The surface that the binder covered on the bacterial large ribosomal subunit protein uL6 consisted mainly of β-strands and their adjoining loops, with a short stretch of helix at one edge. It was rich in acidic side chains, interspersed with threonines and isoleucines.

Target sequence: MSRIGRKPVQIPAGVEVTVNGNTCVVKGPKGTLQQDFHENITVTVEENEVIVDRANDERESRAQHGLTRALIQNMVTGVSEGFTKSLELAGVGYRVQLKGTSLDFSLGYSHPVVVEAPVGITFEVPDNTHINVKGINKQQVGQIAAEIRAKRPPEPYKGKGIHYVGEHIRRKLGKAAK

The starting design was a helical minibinder of 68 residues: SEENERETARLVSLMREIAEVFRQAGWPKENLRRRLERFIRRRRARGAAPEVIRRLYEAKARLVEEYQ

Modelled complex:
């Protein structure tokens, strides 16, 4: 059967990949990441490519193969380009500002909501209704963006709250109209 | 040529490293055979000289034969 799923991960200039046993370490201009992988996977480095192989064609091995390749690709991209997840506030009076390294939200509660940037995350606030969550670890960027969204998720009637830029929000209309 | 000989030595060294990784992982001989075949075919697709490719196949045969 074809080995199409074995497409190598390209190593861009300035990025170094080292494999020690079942740990892959990826170093680049923006930092260093590492990932352990399952024993049914091997990772080898050939010049400017990373090759991910699986021990057999069993379901778990195929799943781990795809996962490992994806995680290594994300590490390479993260340490070279970085990741950004953008959010938007919708609703009158909802706003955000950057205070130091933290986000300070007004979301209609009786108190402000503060979100601190964990190690590896940088917040940008281009205007008082937009947030960029930036970092080299794709999973961490996604997790922090989701935690921010959860502070006031978009509601279905007017769409008020925090949503990802480009997110489709299912809206409802009242039944009073006919 | 000297350039081809240097390239062959470098590529065979990589093939030995791959075999060692597979040996340490305890993978079957057939896994190594397929992996080294893919290695060589990728080099051929990138324009490696026929002389280099022939020597890589000779190295593959030896590495697979001596593999646990």

In the starting model, the binder's second helix presented a series of arginines to target residues E46, E47, E49 and D53. Its first helix lay against target T42 and T44, and the loop between these helices rested near target N40 and A55. Each mutant was made from the best design so far, termed the incumbent, and compared with it. All structures, and all gains, losses and unchanged outcomes, were computed rather than measured.

## R10H in the first helix

The R10H mutant was predicted to bind about as tightly as the starting design. Binder R10 had formed a salt bridge with target E47, whereas the histidine lay against that glutamate and made a hydrogen bond to it. Either the new contacts compensated for the lost ion pair, or the pair had contributed little. The starting design remained the incumbent.

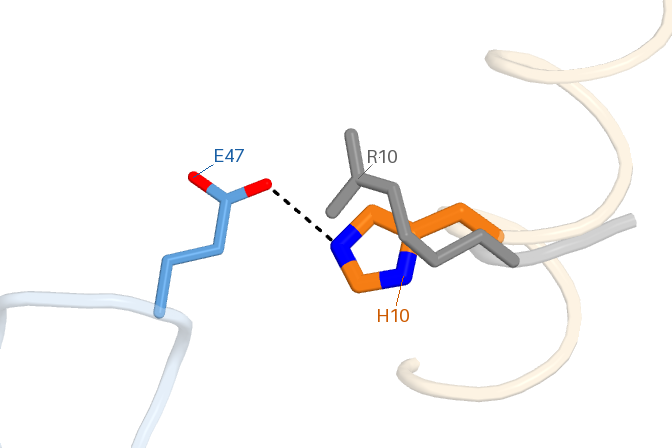
R10H beside target E47, with the old side chain in gray, the new one in orange and the target residue in blue. Dashes in these pictures mark polar contacts in a single prediction; only those that persist from model to model count as bonds in the text.

## R35A in the second helix

With R35A, the binder was predicted to bind far more weakly. The arginine had formed salt bridges with target E46 and D53, made a hydrogen bond to T44 and rested against I51. An arginine can do all this because its long aliphatic stem ends in a charged group that donates hydrogen bonds in several directions. Alanine offers only a methyl group, and the mutant could not be placed reliably on the target. R35 therefore appeared to be an anchor, and it was retained.

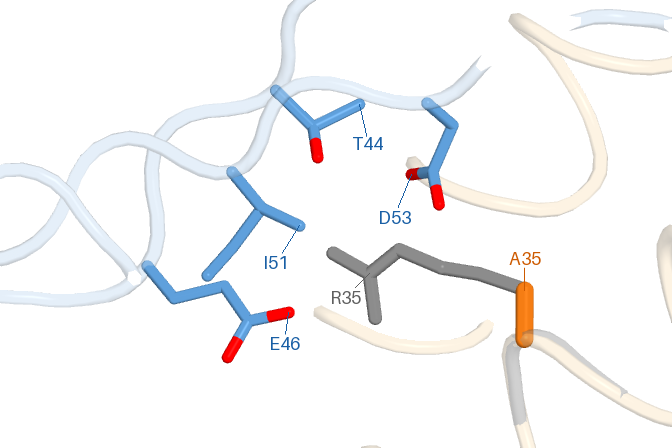
R35A laid onto the earlier design's pose, with target T44, E46, I51 and D53.

## Q24K in the first helix

Q24K gave a design that was predicted to bind more tightly, and it became the incumbent. Neither the glutamine nor the lysine held a persistent contact with the target, so the contacts did not explain the gain. Added positive charge may have suited the acidic surface from a distance.

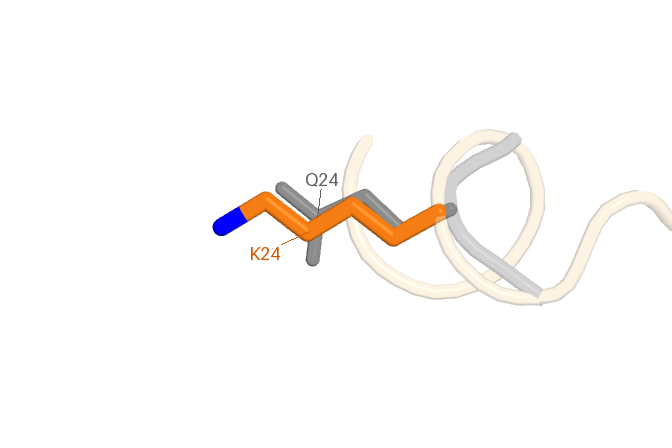
Q24K, with no target residue near enough to be drawn.

## R16K in the first helix

Predicted binding was essentially unchanged when R16K was added to the Q24K incumbent. The exchange preserved the positive charge, and neither side chain engaged the target consistently. Elsewhere, binder R42 regained a salt bridge with target E49 seen in the starting model, without evident benefit. The mutation was not carried forward.

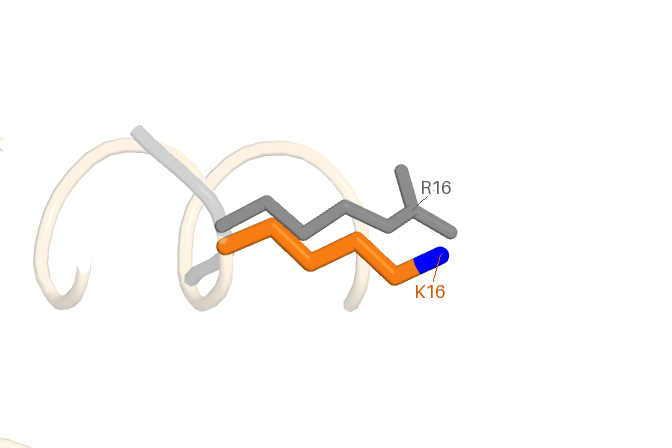
R16K, with no target residue within drawing distance.

## N31W in the second helix

The N31W mutant was predicted to bind much more weakly than the incumbent and was discarded. Binder N31 had made a hydrogen bond to the backbone of target A55. With tryptophan in its place, no dependable arrangement of the complex emerged. The large, rigid indole may have been hard to accommodate where a small amide had approached the target's main chain, although so uncertain a structure could not establish this.

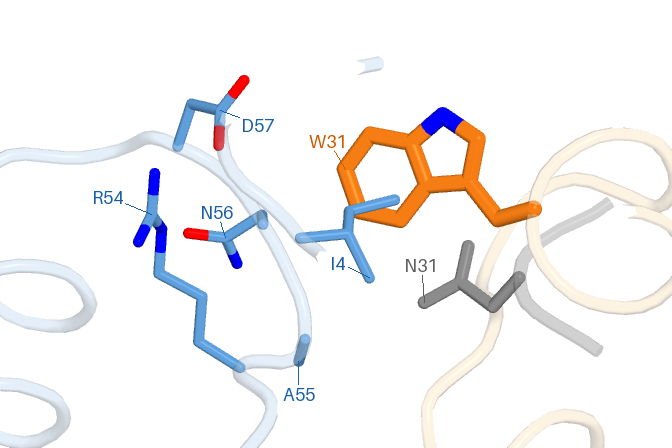
N31W with target I4, R54, A55, N56 and D57.

## I18V in the first helix

After the I18V substitution, the binder was predicted to bind more tightly. The isoleucine had rested against target T44, which the valine, shorter by one carbon, only grazed. Reduced contact did not itself account for the gain, but the smaller side chain may have let neighbouring residues settle more comfortably against the strand. Q24K/I18V became the incumbent.

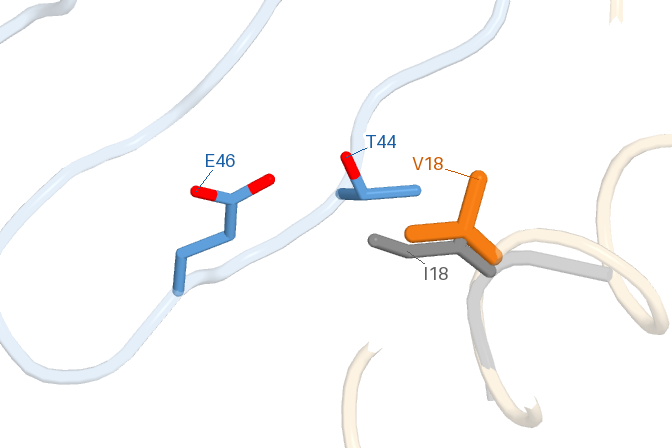
I18V with target T44 and E46.

## N31R in the second helix

Weaker binding was predicted for N31R. The arginine kept the hydrogen bond to the backbone of target A55, lay against A55 and N56, and added a salt bridge with D57. It also came close to the positively charged target R54. Repulsion, or the cost of confining a long flexible side chain, may have outweighed the added contacts. Together with N31W, this suggested that the site suited a compact, neutral residue, and the asparagine was kept.

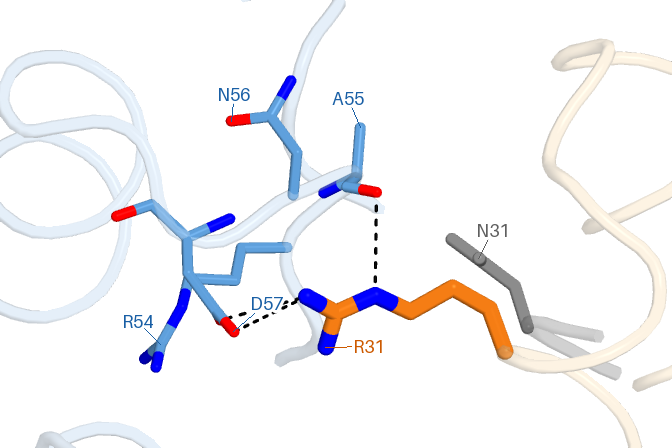
N31R with target R54, A55, N56 and D57.

## W27F in the loop

The binder carrying W27F was predicted to bind more weakly. Tryptophan had covered target N40, I41, T42, D53, R54 and A55, and phenylalanine reached the same residues, while binder N31 gained a hydrogen bond to the backbone of target R54. The identity of the partners thus did not explain the loss. The larger indole probably covered this patch more fully than a phenyl ring could, and W27 stayed in place.

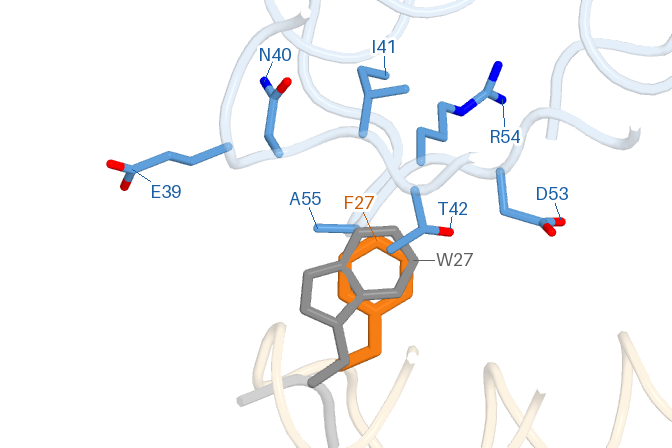
W27F with target E39, N40, I41, T42, D53, R54 and A55.

## L11F in the first helix

L11F made no appreciable difference to predicted binding. Both leucine and phenylalanine only brushed target E47. The aromatic ring apparently found no additional surface to bury beside this charged loop residue, and the incumbent was unchanged.

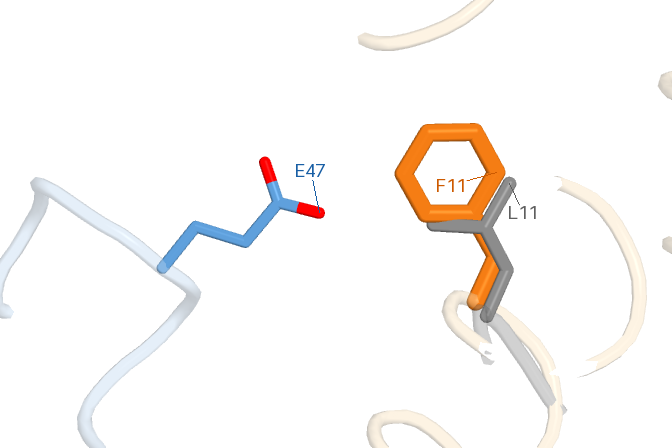
L11F beside target E47.

## V21T in the first helix

The V21T mutant was predicted to bind with much the same strength as the incumbent. Like the valine, the new threonine sat against target T42 and T44. Valine and threonine are both β-branched and similar in size, so preserving the shape seemed sufficient, even with a hydroxyl replacing a methyl group. The mutation offered no advantage and was not adopted.

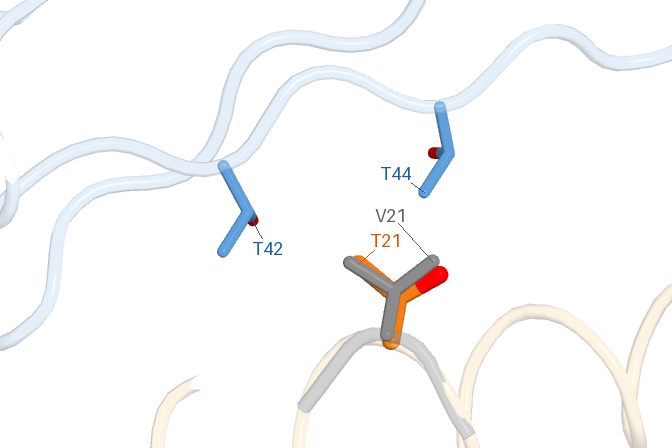
V21T with target T42 and T44.

## E65A in the third helix

With E65A, predicted binding again stayed about level. Neither residue made a lasting contact with the target. Removing the glutamate raised the binder's net charge, as Q24K had, which suggested that a more positive binder was not automatically a better one. The incumbent kept E65.

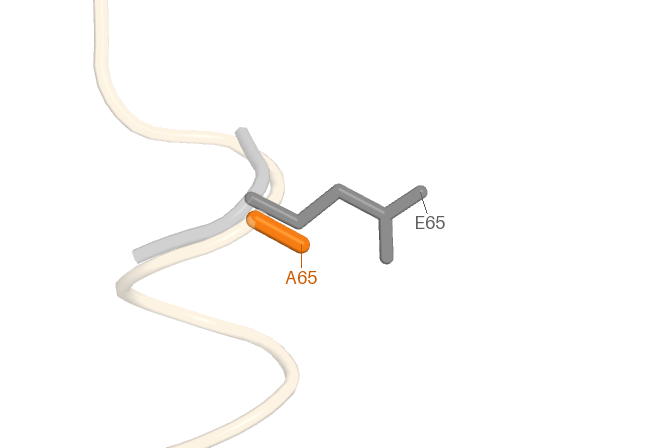
E65A, with no target residue close enough to appear.

## V21A in the first helix

V21A produced a mutant that was predicted to bind more weakly, and it was set aside. Alanine scarcely reached target T42 and T44, against which the valine had fitted. Binder F22 picked up a contact with target T42, but this evidently did not compensate. Since threonine had been tolerated, position 21 appeared to depend more on filling the space than on being strictly nonpolar.

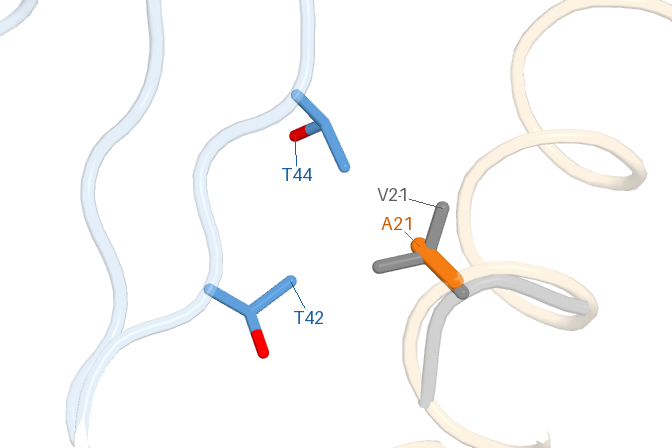
V21A with target T42 and T44.

## F39H in the second helix

Far weaker binding was predicted for F39H. The phenyl ring had lain against target E46, whereas the histidine formed a hydrogen bond to it, and binder R42 lost its salt bridge with the same glutamate. F39 may have positioned E46 and partly shielded it from water, strengthening its pairing with the surrounding arginines. A smaller, more polar ring would do this less well. The phenylalanine was retained.

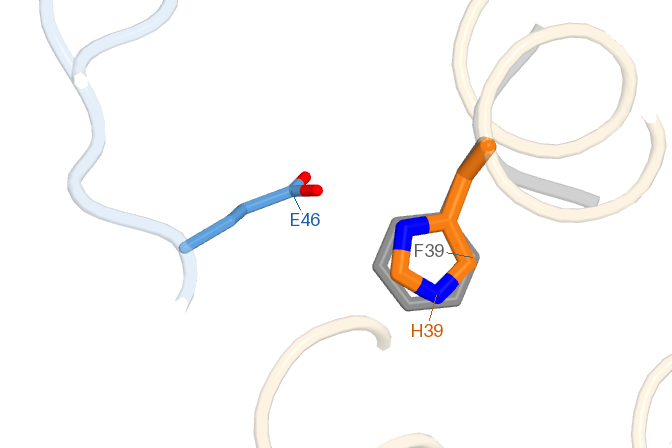
F39H beside target E46.

## R10K in the first helix

The R10K mutant was predicted to bind about as well as the incumbent and was not taken further. The salt bridge with target E47 disappeared, and the lysine found no stable partner in its place. Read alongside R10H, this implied that the ion pair contributed little, as is common for salt bridges exposed to solvent.

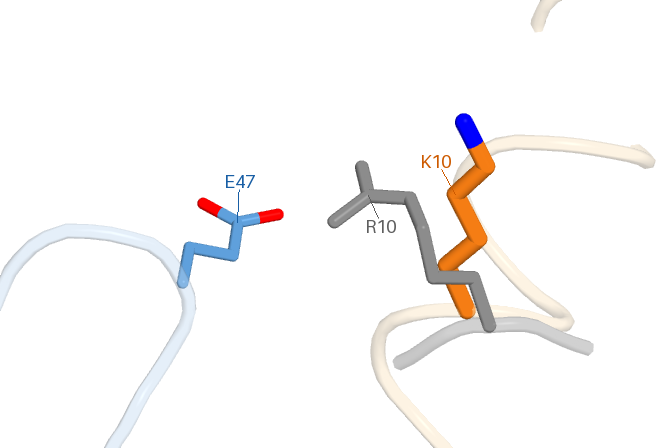
R10K beside target E47.

## E17H in the first helix

With E17H added, the binder was predicted to bind more tightly, and the mutation was kept. Neither glutamate nor histidine touched the target consistently, leaving the gain without a direct structural explanation. Removing a negative charge from a helix that bordered the acidic surface may have eased long-range repulsion, a benefit perhaps unavailable to E65A in the third helix.

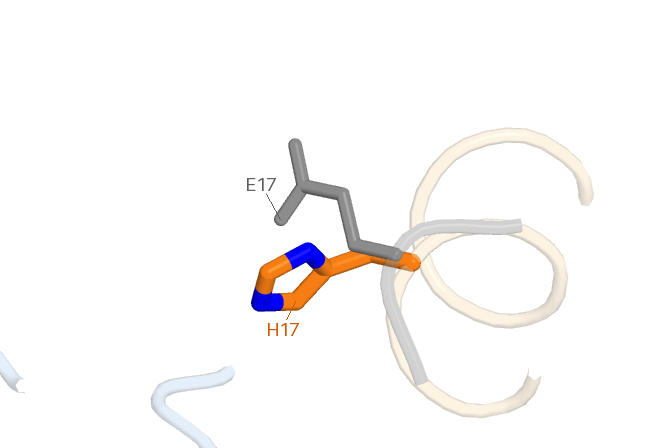
E17H, with no target residue near enough to be shown.

## The resulting design and the preferences of the target

The best design overall was E17H/I18V/Q24K, which was predicted to bind far more tightly than the starting design, with a confidently modelled interface.

Final sequence: SEENERETARLVSLMRHVAEVFRKAGWPKENLRRRLERFIRRRRARGAAPEVIRRLYEAKARLVEEYQ

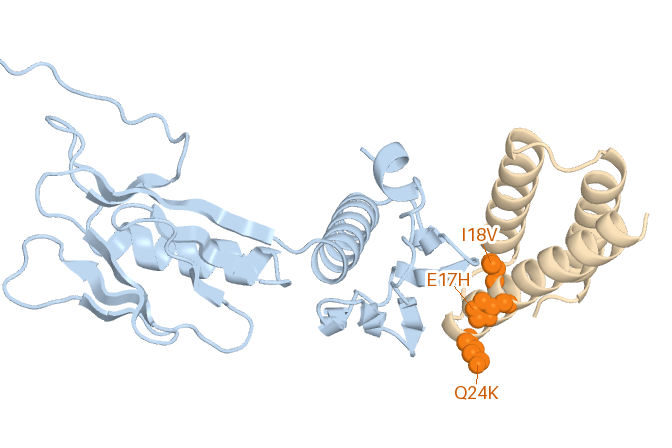
The final complex, with the target in pale blue, the binder in pale orange and the side chains of E17H, I18V and Q24K as orange spheres.

The predictions favored a binder that met the acidic strands with arginines supported by close packing. Its core comprised R35, reaching target T44, E46, I51 and D53, the nonpolar ring of F39 against target E46, and the broad indole of W27 over the patch around target T42 and A55. Binder R38, R42, R43 and R46 supplied further salt bridges, although they were not tested by mutation. Position 31 did best with a compact amide bonded to the target backbone, and position 21 with a β-branched residue the size of valine or threonine.

Around this core, the predictions favored valine over isoleucine at binder position 18, histidine over glutamate at 17 and lysine over glutamine at 24, while positions 10, 11, 16 and 65 were indifferent to the changes tried. They argued against truncating R35, shrinking W27 or V21, placing a bulky residue at 31 or making the ring at 39 polar, even where the change brought a new hydrogen bond or salt bridge.